The target is an RCK C-terminal domain-containing protein from the unclassified Parcubacteria group: MKIGRMRRKVKMKTINYETYIPVNSMVSGKTVRRVENESGLKISQVHNGLITPETCILPAPNMVLRPGMAVKVCGINRREFEKFRKVIFTRVIDGKEVY

The starting design is an 83-residue minibinder: DEDEEEEKEMVGELLVDNFAFFSAEKGNPASKEEIREFRKKVKEVIERLKGKSRRDVLEALKEEYKNNPILQQLINMHLQSLQ

Predicted structure:
Amino acid sequence: MKIGRMRRKVKMKTINYETYIPVNSMVSGKTVRRVENESGLKISQVHNGLITPETCILPAPNMVLRPGMAVKVCGINRREFEKFRKVIFTRVIDGKEVY
Amino acid sequence: DEDEEEEKEMVGELLVDNFAFFSAEKGNPASKEEIREFRKKVKEVIERLKGKSRRDVLEALKEEYKNNPILQQLINMHLQSLQ
Repeated sequence: MKIGRMRRKVKMKTINYETYIPVNSMVSGKTVRRVENESGLKISQVHNGLITPETCILPAPNMVLRPGMAVKVCGINRREFEKFRKVIFTRVIDGKEVY
Repeated sequence: DEDEEEEKEMVGELLVDNFAFFSAEKGNPASKEEIREFRKKVKEVIERLKGKSRRDVLEALKEEYKNNPILQQLINMHLQSLQ
């Protein structure tokens, strides 16, 4: 059995991304669970304001996301990055999604 | 390697988005020109550091923008995320 291939696939180059939620983001007012379901990504950390250890709050499924919070996703590839980017940076302006 | 170049591109794209949207949240919005110049610099640094790590790119951008507190904060955020 080629254990190296399995470990290589598990260790494929991925990145962690952390970003502030922009004004008018379509995630504003949505729960963590809803955003995770829509994006297919696991939110690993939330910060209520500046990213410091003191602002870190553990994400709960019913926690509501707001502009100015920061969210972190871990171990994402290019496809997951594009989903994350689209989910966070799509804004709702005059009832329309704008990316 | 191709995967590392793609990762640098992804970090660069996210960093530009962060700059554009976070500066407005802080009440000091970057102009369209400032955003364009930053995007151009990010692309220049990635090309100059072809074959280098995304950490190298972030460190170079950190030095380039040492006098910009917003970009310093954002770049440091991404450096911490490399853990």

The site spans the target's strand from Ile15 to Ile21, adjoining loops, and a helical face bearing Arg78, Phe81, Arg85 and Phe89. The binder meets it mainly through helix 1, with help from helix 4. All structures and binding outcomes here are computed predictions, with no measurements behind them. Each trial mutates the binder and is compared with the current lead, initially the starting design.

Does Met77His leave binding unchanged?

Prediction: Yes, essentially unchanged, so the starting design stays. Met77, in helix 4, rests against the target's Glu18, Tyr20 and Ile51. Histidine keeps Ile51 and hydrogen-bonds to Glu18 but loses Tyr20. The binder also shifts, making some contacts and breaking others, and the gains and losses seem to cancel.

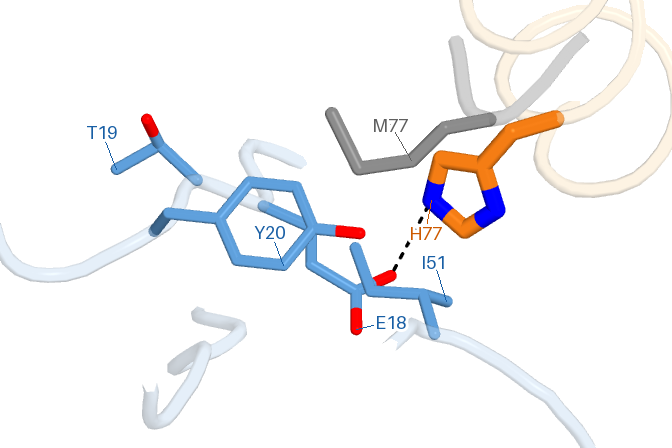
Met77His near the target's Glu18, Tyr20 and Ile51, with the old side chain gray, the new one orange and target residues blue. Throughout, dashed lines are the polar contacts of just the one model drawn; the text counts only contacts that most of the models share.

Is the Lys26Val variant better, worse, or the same as the current lead for binding the target?

Prediction: About the same, and it is not kept. Neither lysine nor valine at this helix 1 position makes steady contact with the target, which probably explains why the charge is dispensable.

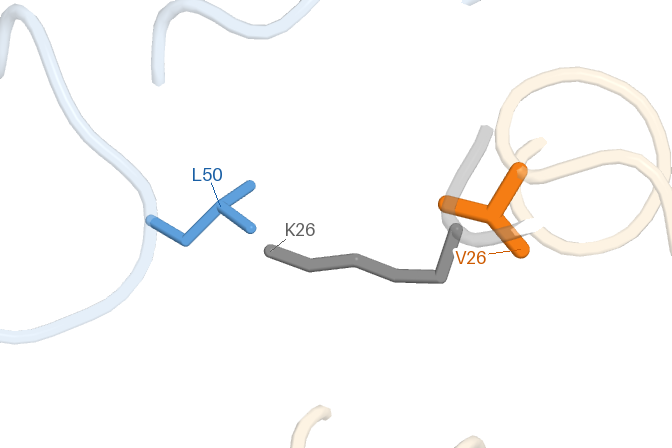
Lys26Val, shown with the target's Leu50.

If we swap in Glu7Trp and Ser81Tyr, does the binder hold onto the target any differently?

Prediction: Yes, it loses hold, and both are dropped. Glu7, in helix 1, lies against the target's Lys13 and Ile15, while Ser81, in helix 4, only grazes its Asn16, Glu18 and Lys72. The variant cannot be placed reliably on the target. Either large ring might crowd the interface, but their effects cannot be separated.

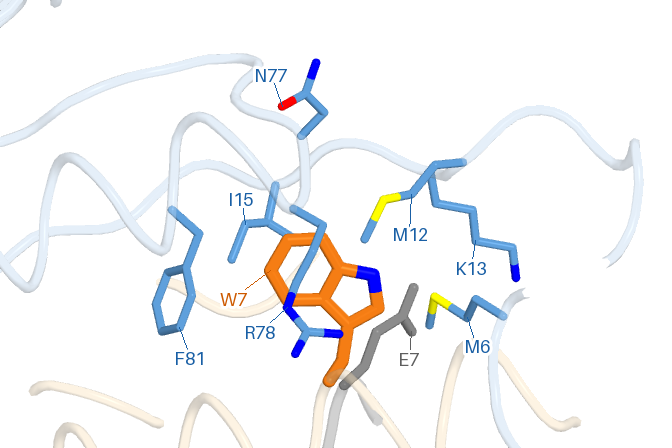
Glu7Trp among the target's Lys13, Ile15, Arg78 and Phe81.

Does the binder bind the target better with Arg54Pro?

Prediction: No, about the same, so Arg54 stays. This helix 3 arginine just brushes the target's Ile15, and proline makes no lasting contact. Proline can disrupt a helix, but no cost shows here.

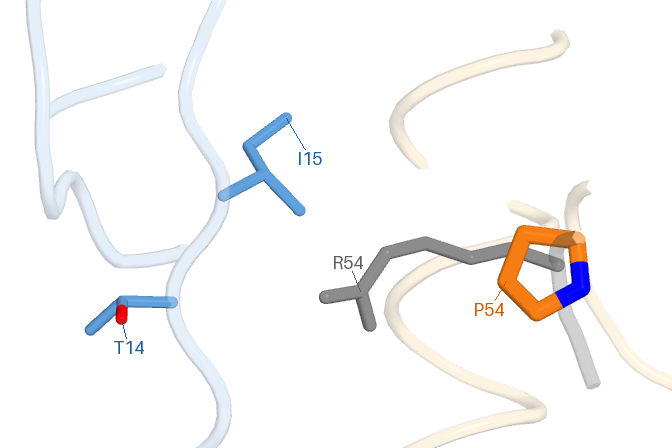
Arg54Pro beside the target's Thr14 and Ile15.

How do Glu9Pro and Leu14Arg together change binding to the target?

Prediction: They erode it and are discarded. Both lie in helix 1, where Glu9 scarcely reaches the target's Arg78 and Leu14 nestles against its Tyr17, Phe81 and Phe89. No dependable bound arrangement emerges for the variant. Arginine brings charge into an aromatic patch and proline removes a helical hydrogen bond, so either could be responsible.

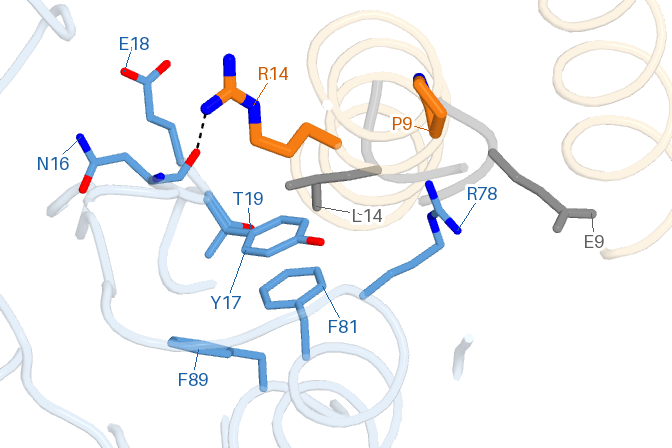
Leu14Arg and Glu9Pro with the target's Tyr17, Arg78, Phe81 and Phe89.

What is the verdict on Asp1Glu: a help, a hindrance, or neither for binding?

Prediction: Neither, really, and Asp1 remains. Neither acid at the binder's N-terminal loop holds onto the target. Nearby Asp3 loses its contact with the target's Lys13, at no evident cost.

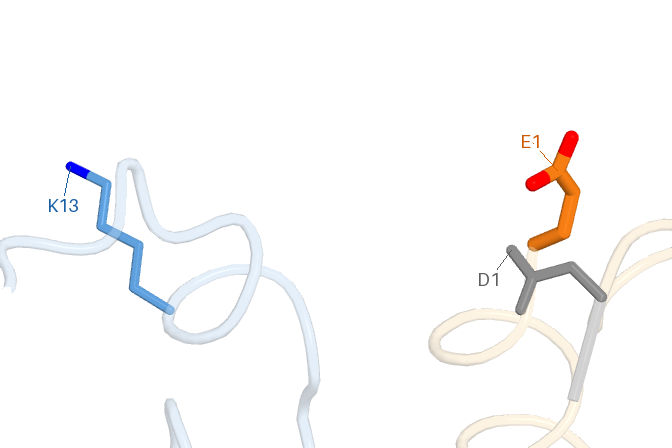
Asp1Glu, shown with the target's Lys13.

Does Glu6Tyr leave binding as it is?

Prediction: Yes, near enough, and the current lead stands. Glu6, early in helix 1, leans on the target's Arg78. Tyrosine does too, and adds a hydrogen bond to the target's Glu82. That gain may be offset as the binder's Glu13 loses its salt bridge to Arg78 and its Met10 leaves the target's Ile15.

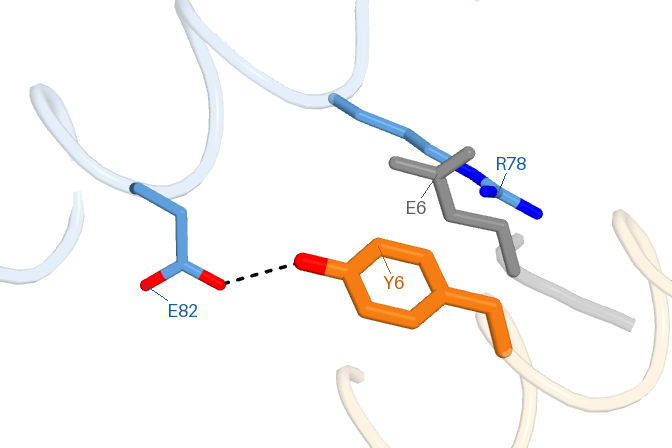
Glu6Tyr beside the target's Arg78 and Glu82.

Is the variant with Glu7Leu and Phe21Val better, worse, or the same as the current lead?

Prediction: Better, and it becomes the current lead. Both sit in helix 1. Leu7 keeps glutamate's contacts with the target's Lys13 and Ile15 and adds Thr14. Val21 keeps phenylalanine's contacts with the target's Pro22 and Phe89 while trading Arg91 for Tyr20. A compact side chain may fit closer to the strand, but this trial alone cannot credit either mutation.

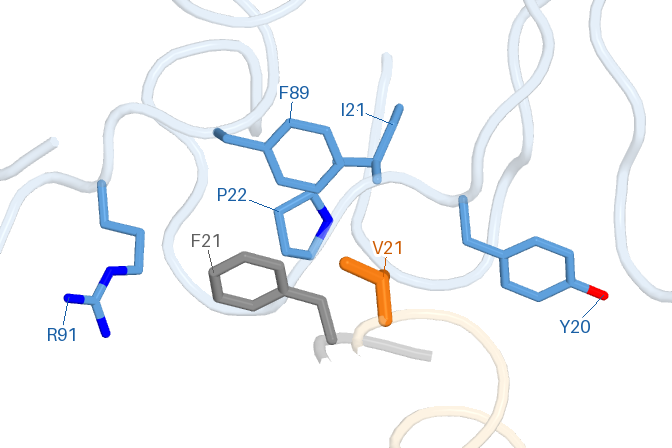
Phe21Val among the target's Tyr20, Pro22, Phe89 and Arg91.

With Glu6Asp swapped in, does the binder hold on any differently?

Prediction: Not really, so Glu6 stays. In the current lead it rests on the target's Arg78 and forms a salt bridge with it. The shorter aspartate keeps that bridge, adds one to the target's Lys13, and leans on the lysine instead. Either acid appears to suit these basic neighbors.

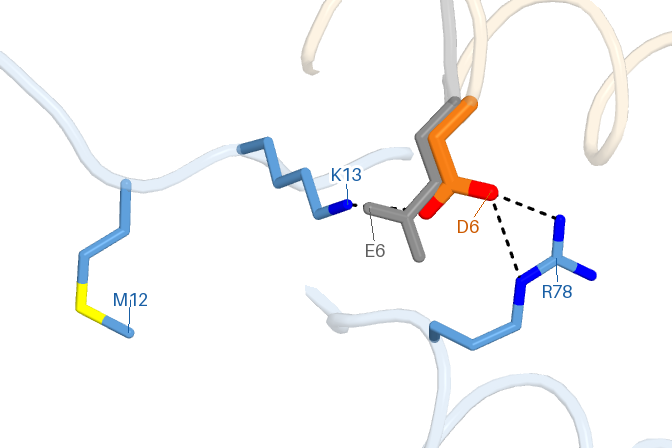
Glu6Asp with the target's Met12, Lys13 and Arg78.

Does the binder bind the target better with Asp17Ser?

Prediction: No, far worse, and Asp17 is retained. From the middle of helix 1, aspartate hydrogen-bonds to the target's Tyr17, pairs with its Arg85 and touches its Phe89. With serine, the binder's placement becomes uncertain. Serine is plausibly too small to cover this spot and has no charge to compensate.

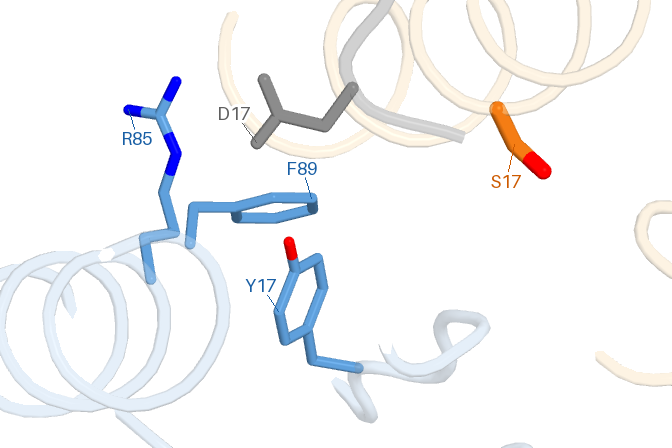
Asp17Ser, laid onto the earlier design's pose, with the target's Tyr17, Arg85 and Phe89.

How does Glu6Trp change binding?

Prediction: It weakens it and is set aside. Glutamate's salt bridge to the target's Arg78 is no longer possible, and the modelled complex is too uncertain to read. Since tyrosine is tolerated here, lost charge seems an incomplete explanation, and tryptophan's greater bulk may matter.

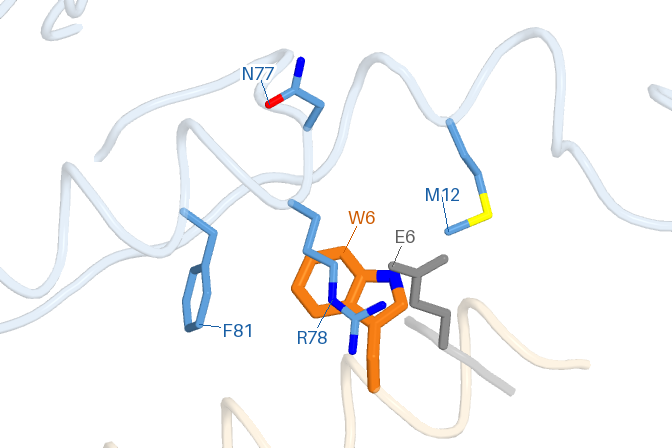
Glu6Trp near the target's Asn77, Arg78 and Phe81.

Is Leu7Glu a help, a hindrance, or neither for binding?

Prediction: A large help, giving a new current lead. Leucine touches the target's Lys13, Thr14 and Ile15, whereas the restored glutamate touches only Ile15. The binder shifts, moving its Met10 from the target's Ile15 to Tyr17 and bringing its Phe22 onto the target's Ile21 and Pro22. This reseating may explain the gain. Phe21Val is now the only difference from the start, so it earns the credit for the earlier predicted improvement.

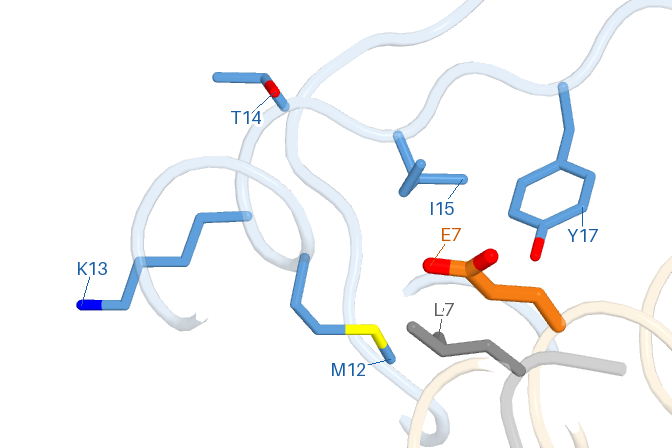
Leu7Glu alongside the target's Lys13, Thr14, Ile15 and Tyr17.

Does Leu14Ser leave binding unchanged?

Prediction: No, binding falls sharply, and Leu14 stays. In the current lead, leucine fills a largely aromatic patch formed by the target's Thr19, Phe81, Phe84 and Phe89. Serine touches only Tyr17 and Phe81, and contacts gained near the start of helix 1 do not make up for it. The patch probably needs nonpolar bulk, which also fits the setback in the trial containing Leu14Arg.

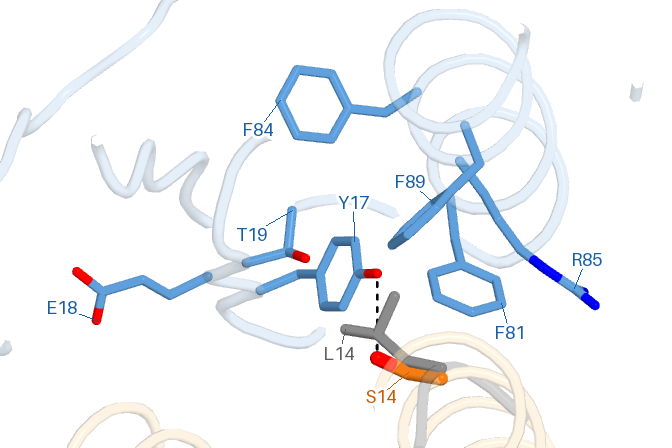
Leu14Ser facing the target's Tyr17, Thr19, Phe81, Phe84 and Phe89.

Is the variant with Asp3Glu and Glu7Tyr better, worse, or the same as the current lead?

Prediction: Far worse, and neither is kept. Near the start of helix 1, Asp3 skims the target's Arg8, while Glu3 forms a salt bridge with its Lys11. Tyr7 keeps the contact with the target's Ile15, rests on Thr14 and hydrogen-bonds to that residue's backbone. These additions do not explain the drop. The binder's Met10 does slip from the target's Tyr17 back to Ile15, and its Phe22 leaves Ile21, partly undoing the reseating, but neither mutation can be singled out.

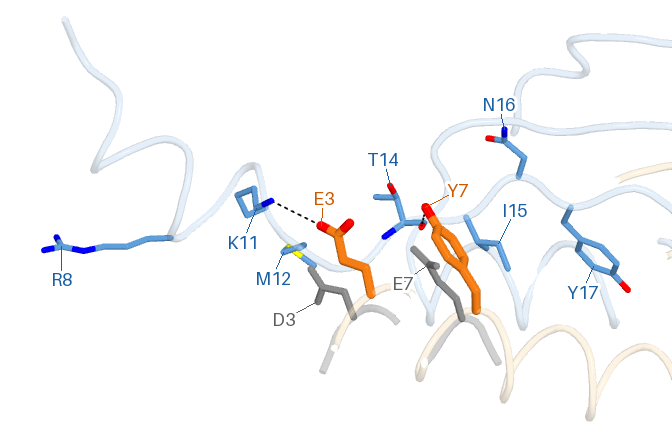
Glu7Tyr and Asp3Glu with the target's Arg8, Lys11, Thr14 and Ile15.

If we swap in Asp17Leu, does the binder hold onto the target any differently?

Prediction: Yes, it holds on better, and this becomes the current lead. Leucine gives up aspartate's salt bridge but lies against both Arg85 and Phe89 of the target. Elsewhere, the binder's Arg54 gains a hydrogen bond to the backbone of the target's Asn16, while its Leu14 loses touch with Phe89. Taken with serine's result, this suggests that covering the ring and the arginine's hydrocarbon stem more than replaces the charge pair.

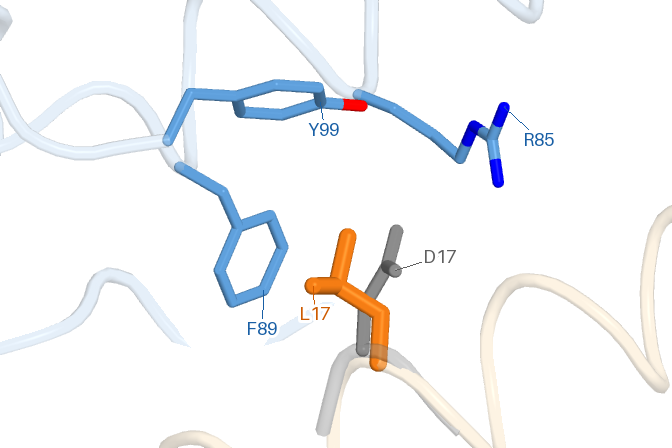
Asp17Leu with the target's Arg85, Phe89 and Tyr99.

Does the binder bind better with Glu7Asp?

Prediction: No, about the same, so Glu7 remains. Aspartate still touches the target's Ile15 and adds a hydrogen bond to its Tyr17. The binder's Phe22 meanwhile exchanges the target's Ile21, Pro22 and Phe89 for Leu50 and a backbone hydrogen bond with Tyr20. Either acid seems acceptable at position 7.

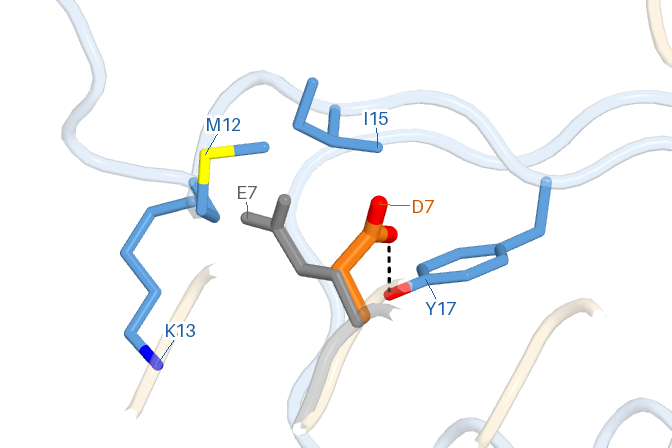
Glu7Asp near the target's Lys13, Ile15 and Tyr17.

How do Asn18Gln and Met77Leu change binding to the target?

Prediction: They boost it, and both enter the current lead. In helix 1, the longer Gln18 keeps asparagine's hydrogen bond to the target's Thr19, adds one to the backbone of Glu18 and reaches Phe89. In helix 4, Leu77 covers the target's Glu18, Thr19 and Tyr20, just as methionine does. The binder's Gln73 and Ser81 also gain contacts along that strand. Glutamine's reach is a plausible cause, but neither mutation is tested alone.

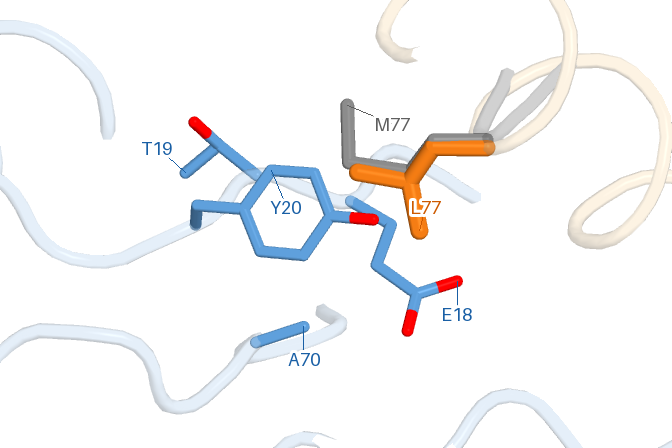
Met77Leu against the target's Glu18, Thr19 and Tyr20.

What is the verdict on Glu9Asp: a help, a hindrance, or neither?

Prediction: Neither, and it is not carried forward. Both acids make only glancing contact with the target's Arg78, so their length probably matters little. The binder's Glu13 loses contact with the target's Phe81 without apparent penalty.

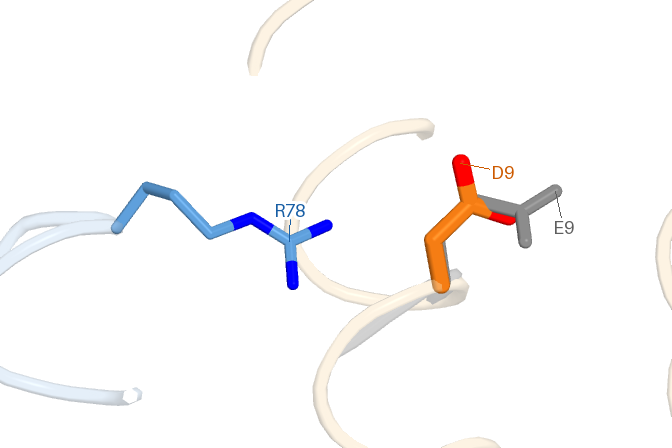
Glu9Asp beside the target's Arg78.

The best design overall carries Asp17Leu, Asn18Gln, Phe21Val and Met77Leu, has a confidently modelled interface, and is predicted to bind far better than the start: DEDEEEEKEMVGELLVLQFAVFSAEKGNPASKEEIREFRKKVKEVIERLKGKSRRDVLEALKEEYKNNPILQQLINLHLQSLQ

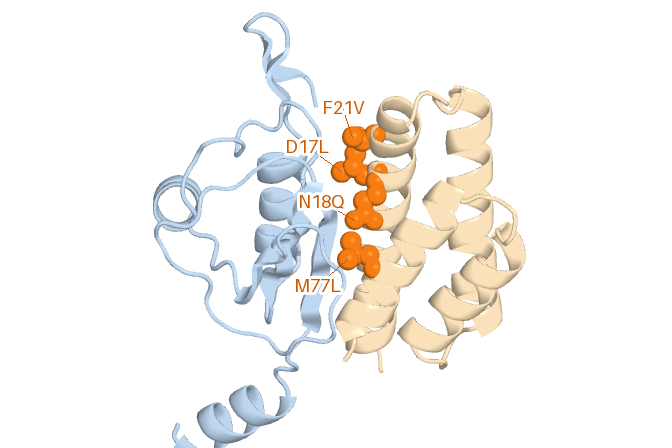
The final complex, with the target pale blue, the binder pale orange and the side chains that differ from the start as orange spheres.

What does this target want from a binder?

The predictions favor a nonpolar stripe along helix 1. Met10, Val11 and Leu14 cover the target's Tyr17 and Phe81, while Leu17, Val21 and Phe22 gather around its Phe89. Leucine is the preferred residue among those tried at 14 and 17, and compact valine outdoes phenylalanine at 21.

Polar side chains flank that stripe. The binder's Glu6 and Glu13 pair with the target's Arg78, Glu13 also pairs with Arg85, and position 7 does best with an acid. Gln18 hydrogen-bonds to the target's strand, and Leu77 lies across its Glu18 to Tyr20, though these two are supported only as a pair. Binder positions 1, 26 and 54 appear tolerant of the changes tried, and position 9 accepts either acid.

The predictions argue against serine at 14 or 17, tryptophan at 6 and leucine at 7. Aromatic rings at 7 or 81, arginine at 14 and proline at 9 are also suspect, though each appears only alongside another mutation. Extra contacts near the start of helix 1 are no reliable guide, and the favored designs are those that seat its middle well against the target's aromatic face.